The target is ribosomal protein S18 acetylase RimI from Microlunatus.

Target sequence: MPDLTLARVTYADPDARTLTEEVQAYYREIYGGPDDSPLTEAELTPPTGLFLLARLDDEPVGMAGWRRIEPVDALGGTRPAEVRRMYTRPAARHRGVARALLHELERTATAYGADVMVLSTGGVQADAVAFYRACGYTDVPPFGHWAGSPGIVCLARRLTS

Starting binder sequence: MKRNKRYSPSARQFFRDLRKQPKFRNSTDEELFEIQKEMQKILKPVGFEAEFYGKLLERILNR

Backbone model:
Amino acid sequence: MPDLTLARVTYADPDARTLTEEVQAYYREIYGGPDDSPLTEAELTPPTGLFLLARLDDEPVGMAGWRRIEPVDALGGTRPAEVRRMYTRPAARHRGVARALLHELERTATAYGADVMVLSTGGVQADAVAFYRACGYTDVPPFGHWAGSPGIVCLARRLTS
Amino acid sequence: MKRNKRYSPSARQFFRDLRKQPKFRNSTDEELFEIQKEMQKILKPVGFEAEFYGKLLERILNR
Repeated sequence: MPDLTLARVTYADPDARTLTEEVQAYYREIYGGPDDSPLTEAELTPPTGLFLLARLDDEPVGMAGWRRIEPVDALGGTRPAEVRRMYTRPAARHRGVARALLHELERTATAYGADVMVLSTGGVQADAVAFYRACGYTDVPPFGHWAGSPGIVCLARRLTS
Repeated sequence: MKRNKRYSPSARQFFRDLRKQPKFRNSTDEELFEIQKEMQKILKPVGFEAEFYGKLLERILNR
């Protein structure tokens, strides 16, 4: 069984950049242009953000981060953190990588003072929605830039110590 | 072909959401399901962010 490890990294980390380019190359294939809304390294840096890299036997296989955002209507929380850049390489899927990343994001966001974790995805991504619901996330009113998009799904989980 | 009862709950929710847009208000379940399949194929990466969904939907709404 390969060993799964998680490491806190900067968004500029070479392995994180490799995984990011896989997603960006896919994005360019779909839209024919550069990513319109890149995150900055500052947004994914403690104490108001954090970024994680997952490795199986030293191979980068996944990444995810959180950033603090302005309050939204989510489960009575007043200090939300938002999941960003969740990605698992296809070959590493269904091996607990996304769950491990999410758990560590929740732990660290809590340690830095967040009281609710939130995220948005398209409802047509049924596997992603099912994954988060299985991890204890529940539906909340739409928030953020895409709140008005038909079929947007916003999910949240309270981060209680 | 039977309506609604053969579609998953997530598909039926997608149809309801899309029908809120004037362009799709009178679309059949079959037409909306084809749109859903197209979007699922394009958005296949697990954990895909709302931005990709929103931009893809904008393209679909504008064609």

The structures and binding effects described here are all computed estimates that would need to be confirmed by experiment.

## Step 1: F14L

If F14L is made in the binder's first helix, predicted binding is comparable to that of the parent, meaning the best design so far. Phenylalanine rests against target V124, whereas leucine lies against target P150. One nonpolar contact seems to substitute for another, and the starting design remains the parent.

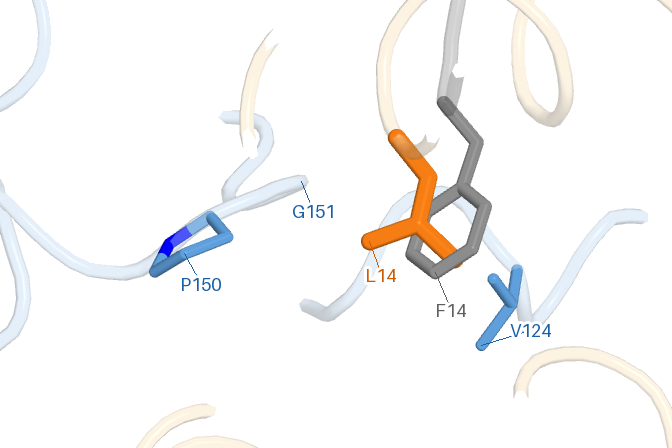
F14L near target V124, P150 and G151, with the old side chain in gray, the new one in orange and target residues in blue. Only one of the repeated predictions is pictured each time, with dashes for its possible hydrogen bonds; only those that persist from model to model count as bonds in the text.

## Step 2: R59K

Once R59K is in the third helix, affinity is expected to be about the same. Arginine packs against target Y31 and hydrogen-bonds to its backbone. Lysine, also long and positive, keeps the packing and moves the bond to the backbone of target I30. The two appear interchangeable, and R59 stays.

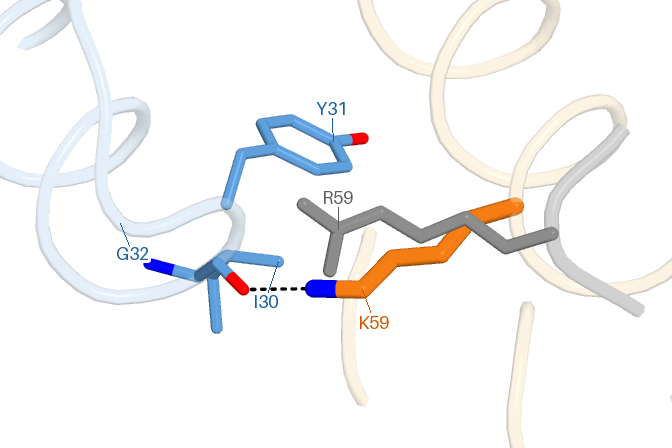
R59K beside target I30, Y31 and G32.

## Step 3: K44S

The prediction for K44S, at the end of the second helix, is a probably neutral change. Lysine only grazes target R93. Serine hydrogen-bonds to that residue through its own backbone, which requires no particular side chain. The swap is not carried forward.

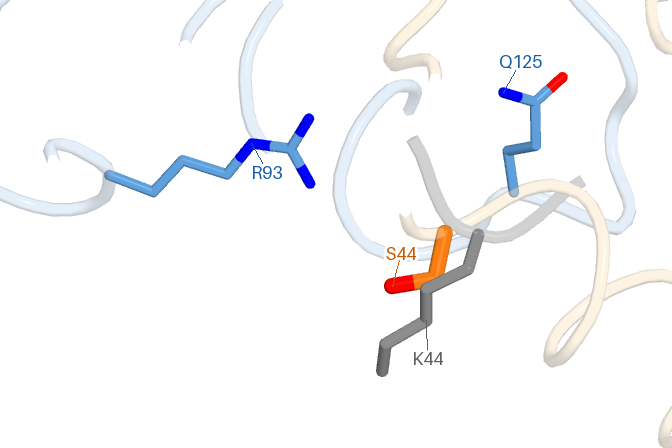
K44S with target R93 and Q125.

## Step 4: L43Y

If L43Y is made in the second helix, binding is predicted to be far poorer. Leucine sits against target Q125, and the larger, stiffer tyrosine may not fit there. The variant cannot be placed reliably on the target, so crowding is only an inference. L43 stays.

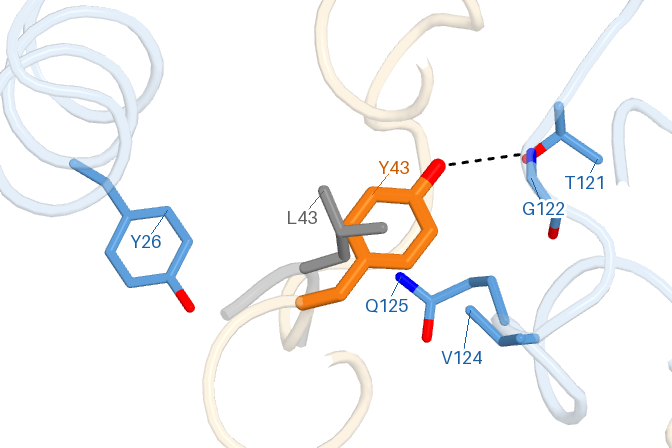
L43Y among target Y26, T121, G122, V124 and Q125.

## Step 5: Q21N

Once Q21N is in the loop after the first helix, computed affinity is essentially unchanged. Glutamine touches target P150, while asparagine, one carbon shorter, makes no lasting contact with the target. That contact therefore seems to contribute little. The parent keeps Q21.

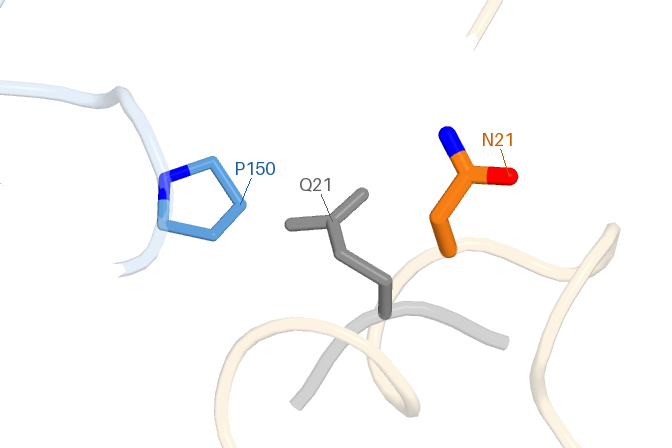
Q21N near target P150.

## Step 6: L18P

L18P, in the first helix, is modelled as a much worse binder. Leucine hardly reaches target P150, so the loss of that contact is an unlikely cause. Proline lacks the backbone NH that a helix uses for hydrogen bonding and may disrupt the binder's own fold. No dependable bound arrangement emerges, and the swap is dropped.

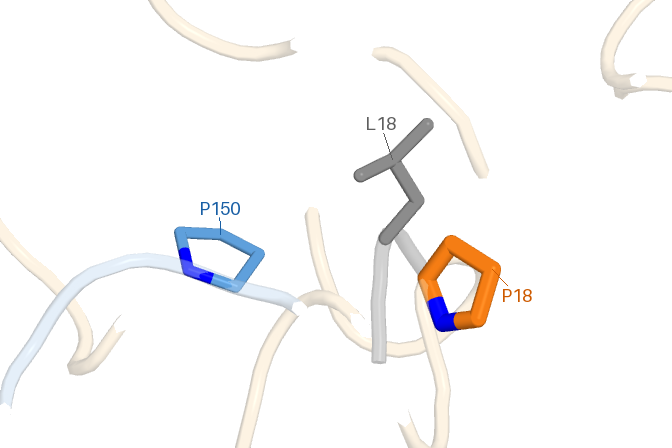
L18P near target P150, with the variant laid onto the parent's pose.

## Step 7: F52Y

If F52Y is made in the third helix, binding is expected to be better. Both rings pack against target V23 and Y27, but tyrosine adds a hydrogen bond to target Q24, and its backbone bonds to target Y31. The likely advantage is a hydroxyl that reaches a polar partner while the ring preserves the existing fit. This variant becomes the parent.

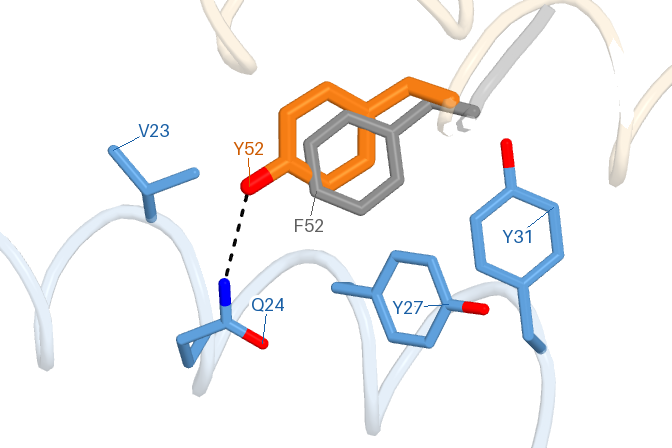
F52Y with target V23, Q24, Y27 and Y31.

## Step 8: K55N

With K55N in the third helix, predicted affinity stays about level. Lysine lies against target Y27 and W146 and forms a salt bridge with target D36. Asparagine keeps the W146 contact and hydrogen-bonds to Y27, but gives up the bridge. Elsewhere, binder F48 gains packing with target F131, and binder E51 gains salt bridges to target R84 and R85. Gains and losses may cancel, and K55 is retained.

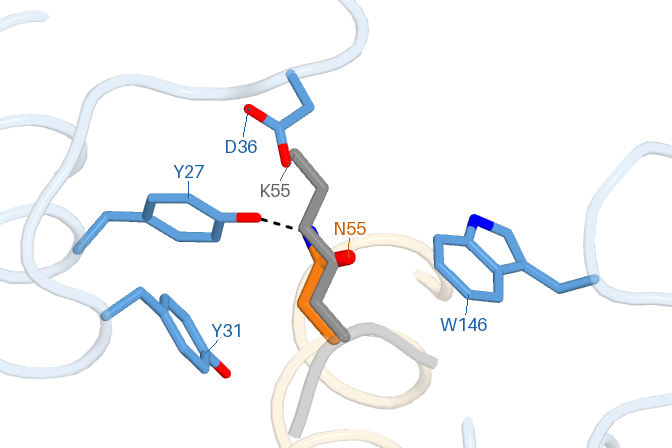
K55N among target Y27, Y31, D36 and W146.

## Step 9: G47S

G47S, in the loop between the second and third helices, gives a far worse predicted binder. The glycine backbone hydrogen-bonds to target Q125, while the serine variant has no trustworthy placement. Glycine fits tight spaces and allows backbone angles that other residues resist, and either property could matter here. G47 stays.

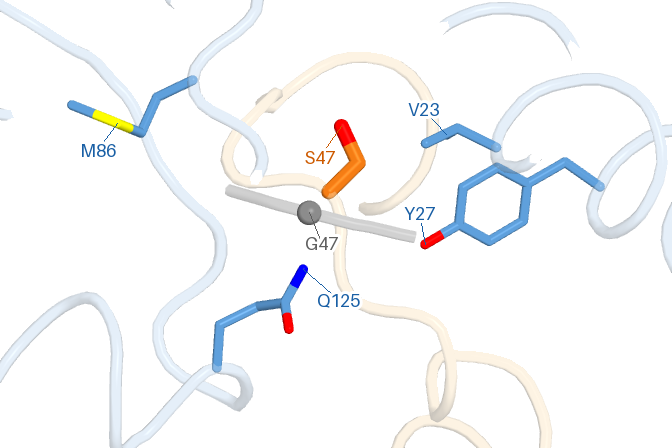
G47S with target V23, Y27, M86 and Q125.

## Step 10: E49D

If E49D is made in the same loop, modelled binding improves. Aspartate preserves glutamate's salt bridges to target R84 and R85 and its hydrogen bond to the R85 backbone. Binder E51 now also pairs with both arginines, and binder F48 meets target F131.

Those extra contacts also appear with K55N, without a net benefit, so they may not be the whole explanation. Possibly the shorter acid seats the loop better, or loses less freedom on binding. E49D joins F52Y in the parent.

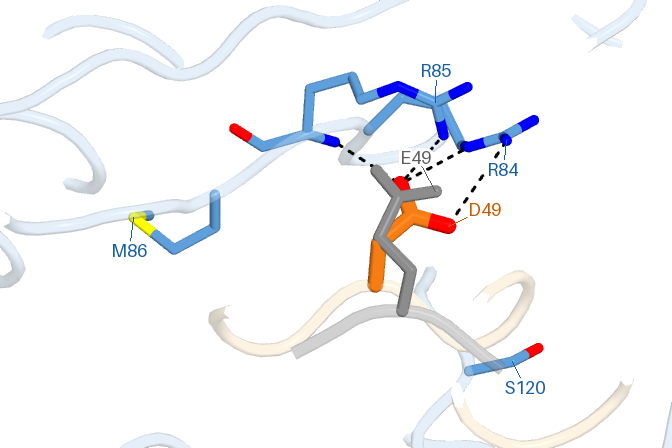
E49D beside target R84, R85, M86 and S120.

## Step 11: D17S

Once D17S is in the first helix, affinity is computed to be much the same. Serine still touches target P150 but lacks aspartate's hydrogen bond to the backbone of target G151. The bond from the binder's F48 backbone to target T121 also disappears. Neither seems essential, and the parent is unchanged.

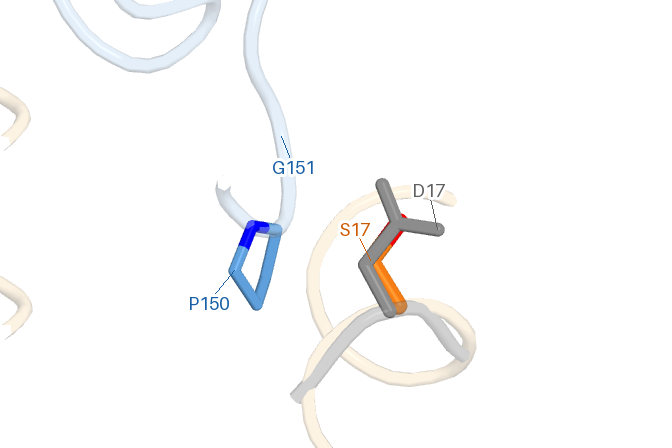
D17S next to target P150 and G151.

## Step 12: Y52L

For Y52L, in the third helix, the prediction is a much weaker binder. In this parent, tyrosine spans target V23 and Y27 and bonds to Y27 through its backbone, whereas leucine keeps only the Y27 packing. Target R85 also loses a hydrogen bond from binder D49 and a salt bridge from binder E51. The ring may both fill this site and steady its neighbours, and Y52 stays.

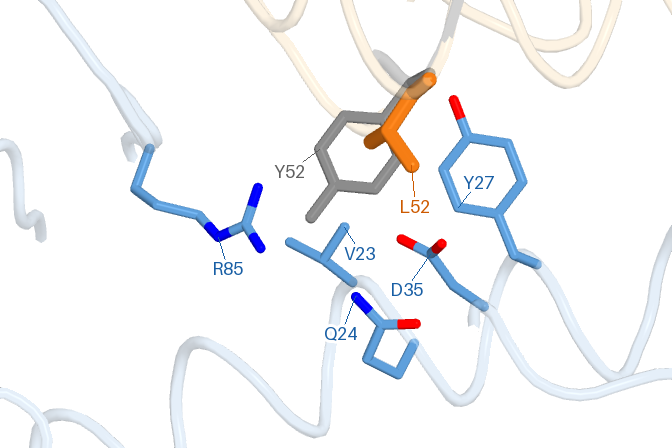
Y52L among target V23, Q24, Y27, D35 and R85.

## Step 13: K41E

If K41E is made in the second helix, binding is expected to be comparable. Lysine and glutamate each make only glancing contact with target Y26. Tolerance of a charge reversal suggests a side chain that faces mostly solvent. The parent keeps K41.

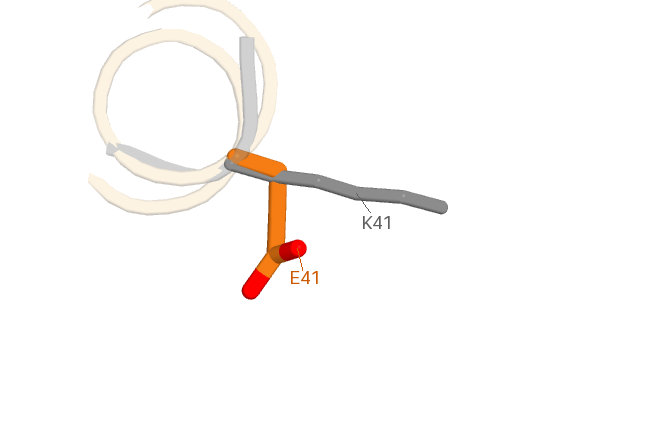
K41E, with no target residue close enough to be drawn.

## Step 14: F14V

Once F14V is in the first helix, predicted affinity is lower. Valine touches target V124 as phenylalanine does, while binder K55 shifts its packing from target D35 to Y27. These contacts do not clearly explain the decline. Since leucine is tolerated in the starting design, valine's smaller size or its beta branching, which suits helices poorly, may be responsible. F14 stays.

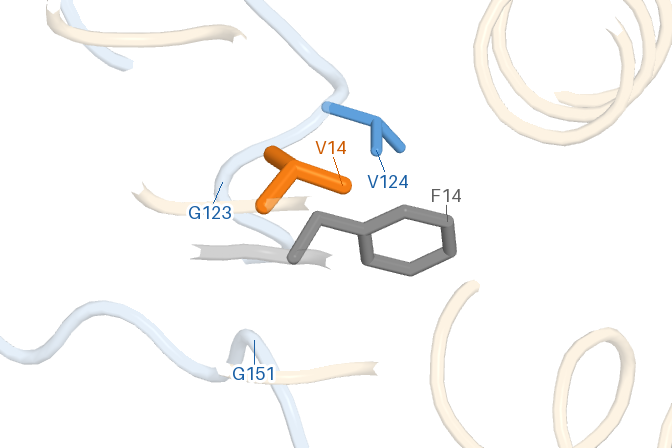
F14V near target G123, V124 and G151.

## Step 15: P45L

P45L, in the loop after the second helix, is computed to be a roughly neutral swap. Leucine keeps proline's contact with target Y26 but loses its backbone hydrogen bond to target R93. Binder I42 and V46 also lose contacts with Y26, while binder Y52 gains one with target R85. This end of the loop appears to tolerate some rearrangement, but the swap is not kept.

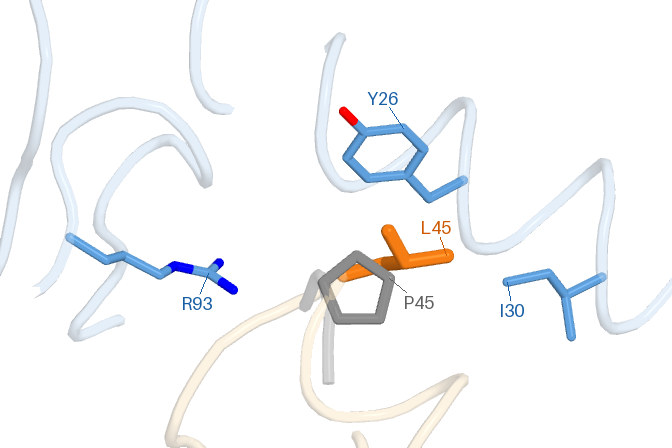
P45L with target Y26, I30 and R93.

## Step 16: Y52V

If Y52V is made in the third helix, modelled binding is far poorer. Where tyrosine covers target V23 and Y27, valine scarcely reaches Y27. Together with Y52L, this suggests that nonpolar character alone is insufficient and that the site needs the reach and flat face of a ring. Y52 is retained.

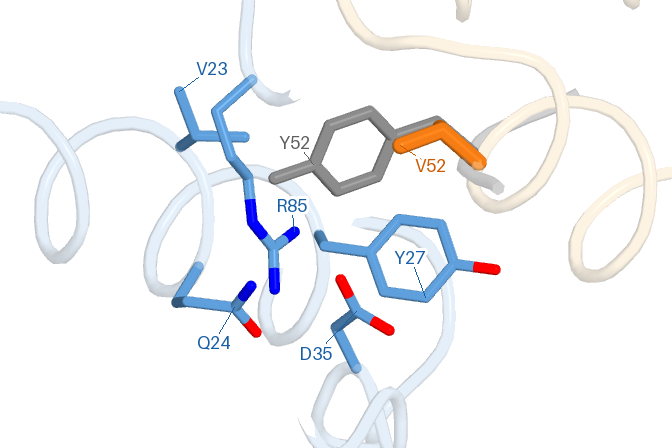
Y52V among target V23, Q24, Y27, D35 and R85.

## Step 17: L43Y

Once L43Y is in the current parent, which carries F52Y and E49D, expected affinity is again much lower. Leucine still rests on target Q125, and the tyrosine variant again has no reliable bound position. The swaps elsewhere apparently make no room for it, so L43 stays.

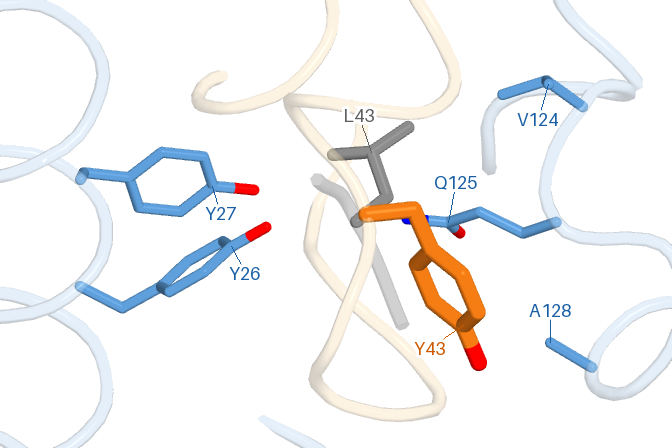
L43Y with target Y26, Y27, V124, Q125 and A128.

## Step 18: L57M

L57M, in the third helix, is predicted to give a better binder. Both side chains pack against target P150. With methionine, binder L61 also reaches P150 and binder K55 meets target Y27, although binder D17 loses its hydrogen bond to target G151. The flexible, unbranched side chain may let the helix settle more closely on the target. The swap is kept.

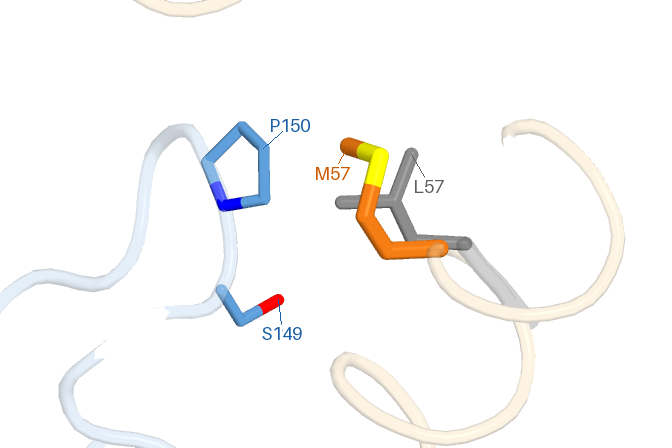
L57M beside target S149 and P150.

## What the target wants from a binder

The best design overall carries E49D, F52Y and L57M, and its predicted binding is far better than that of the starting design.

Final binder sequence: MKRNKRYSPSARQFFRDLRKQPKFRNSTDEELFEIQKEMQKILKPVGFDAEYYGKLMERILNR

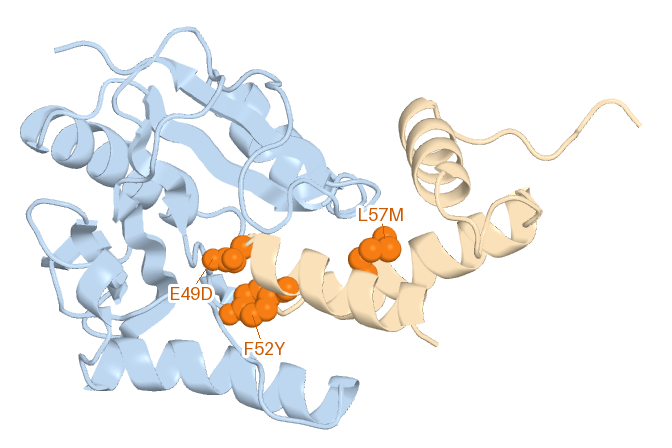
The whole final complex, with the target in pale blue, the binder in pale orange and the side chains that differ from the start as orange spheres.

The predictions favor an interface built around binder positions 47 to 49 and the helix that follows. Position 49 does better with aspartate than glutamate, facing target R84 and R85 alongside binder E51. Position 52 calls for an aromatic ring against target V23 and Y27, preferably tyrosine, although its hydrogen bond to target Q24 appears in only some of the models. At position 57, methionine is favored over leucine against target P150.

Two other binder rings make broad contacts in the final model. F48 lies against target M86, A128, F131 and Y132, and Y53 against target G122, V124 and P150 to I152. Neither is varied, so their importance is inferred from the structure alone.

The predictions also favor keeping the binder's glycine at 47, leucine at 43 and a sizeable nonpolar residue, phenylalanine or leucine, at 14. The swaps tried at 17, 21, 41, 44, 45, 55 and 59 make little computed difference, even where hydrogen bonds come or go. The choices to avoid, on these predictions, are leucine or valine at 52, tyrosine at 43, serine at 47, proline at 18 and, less severely, valine at 14.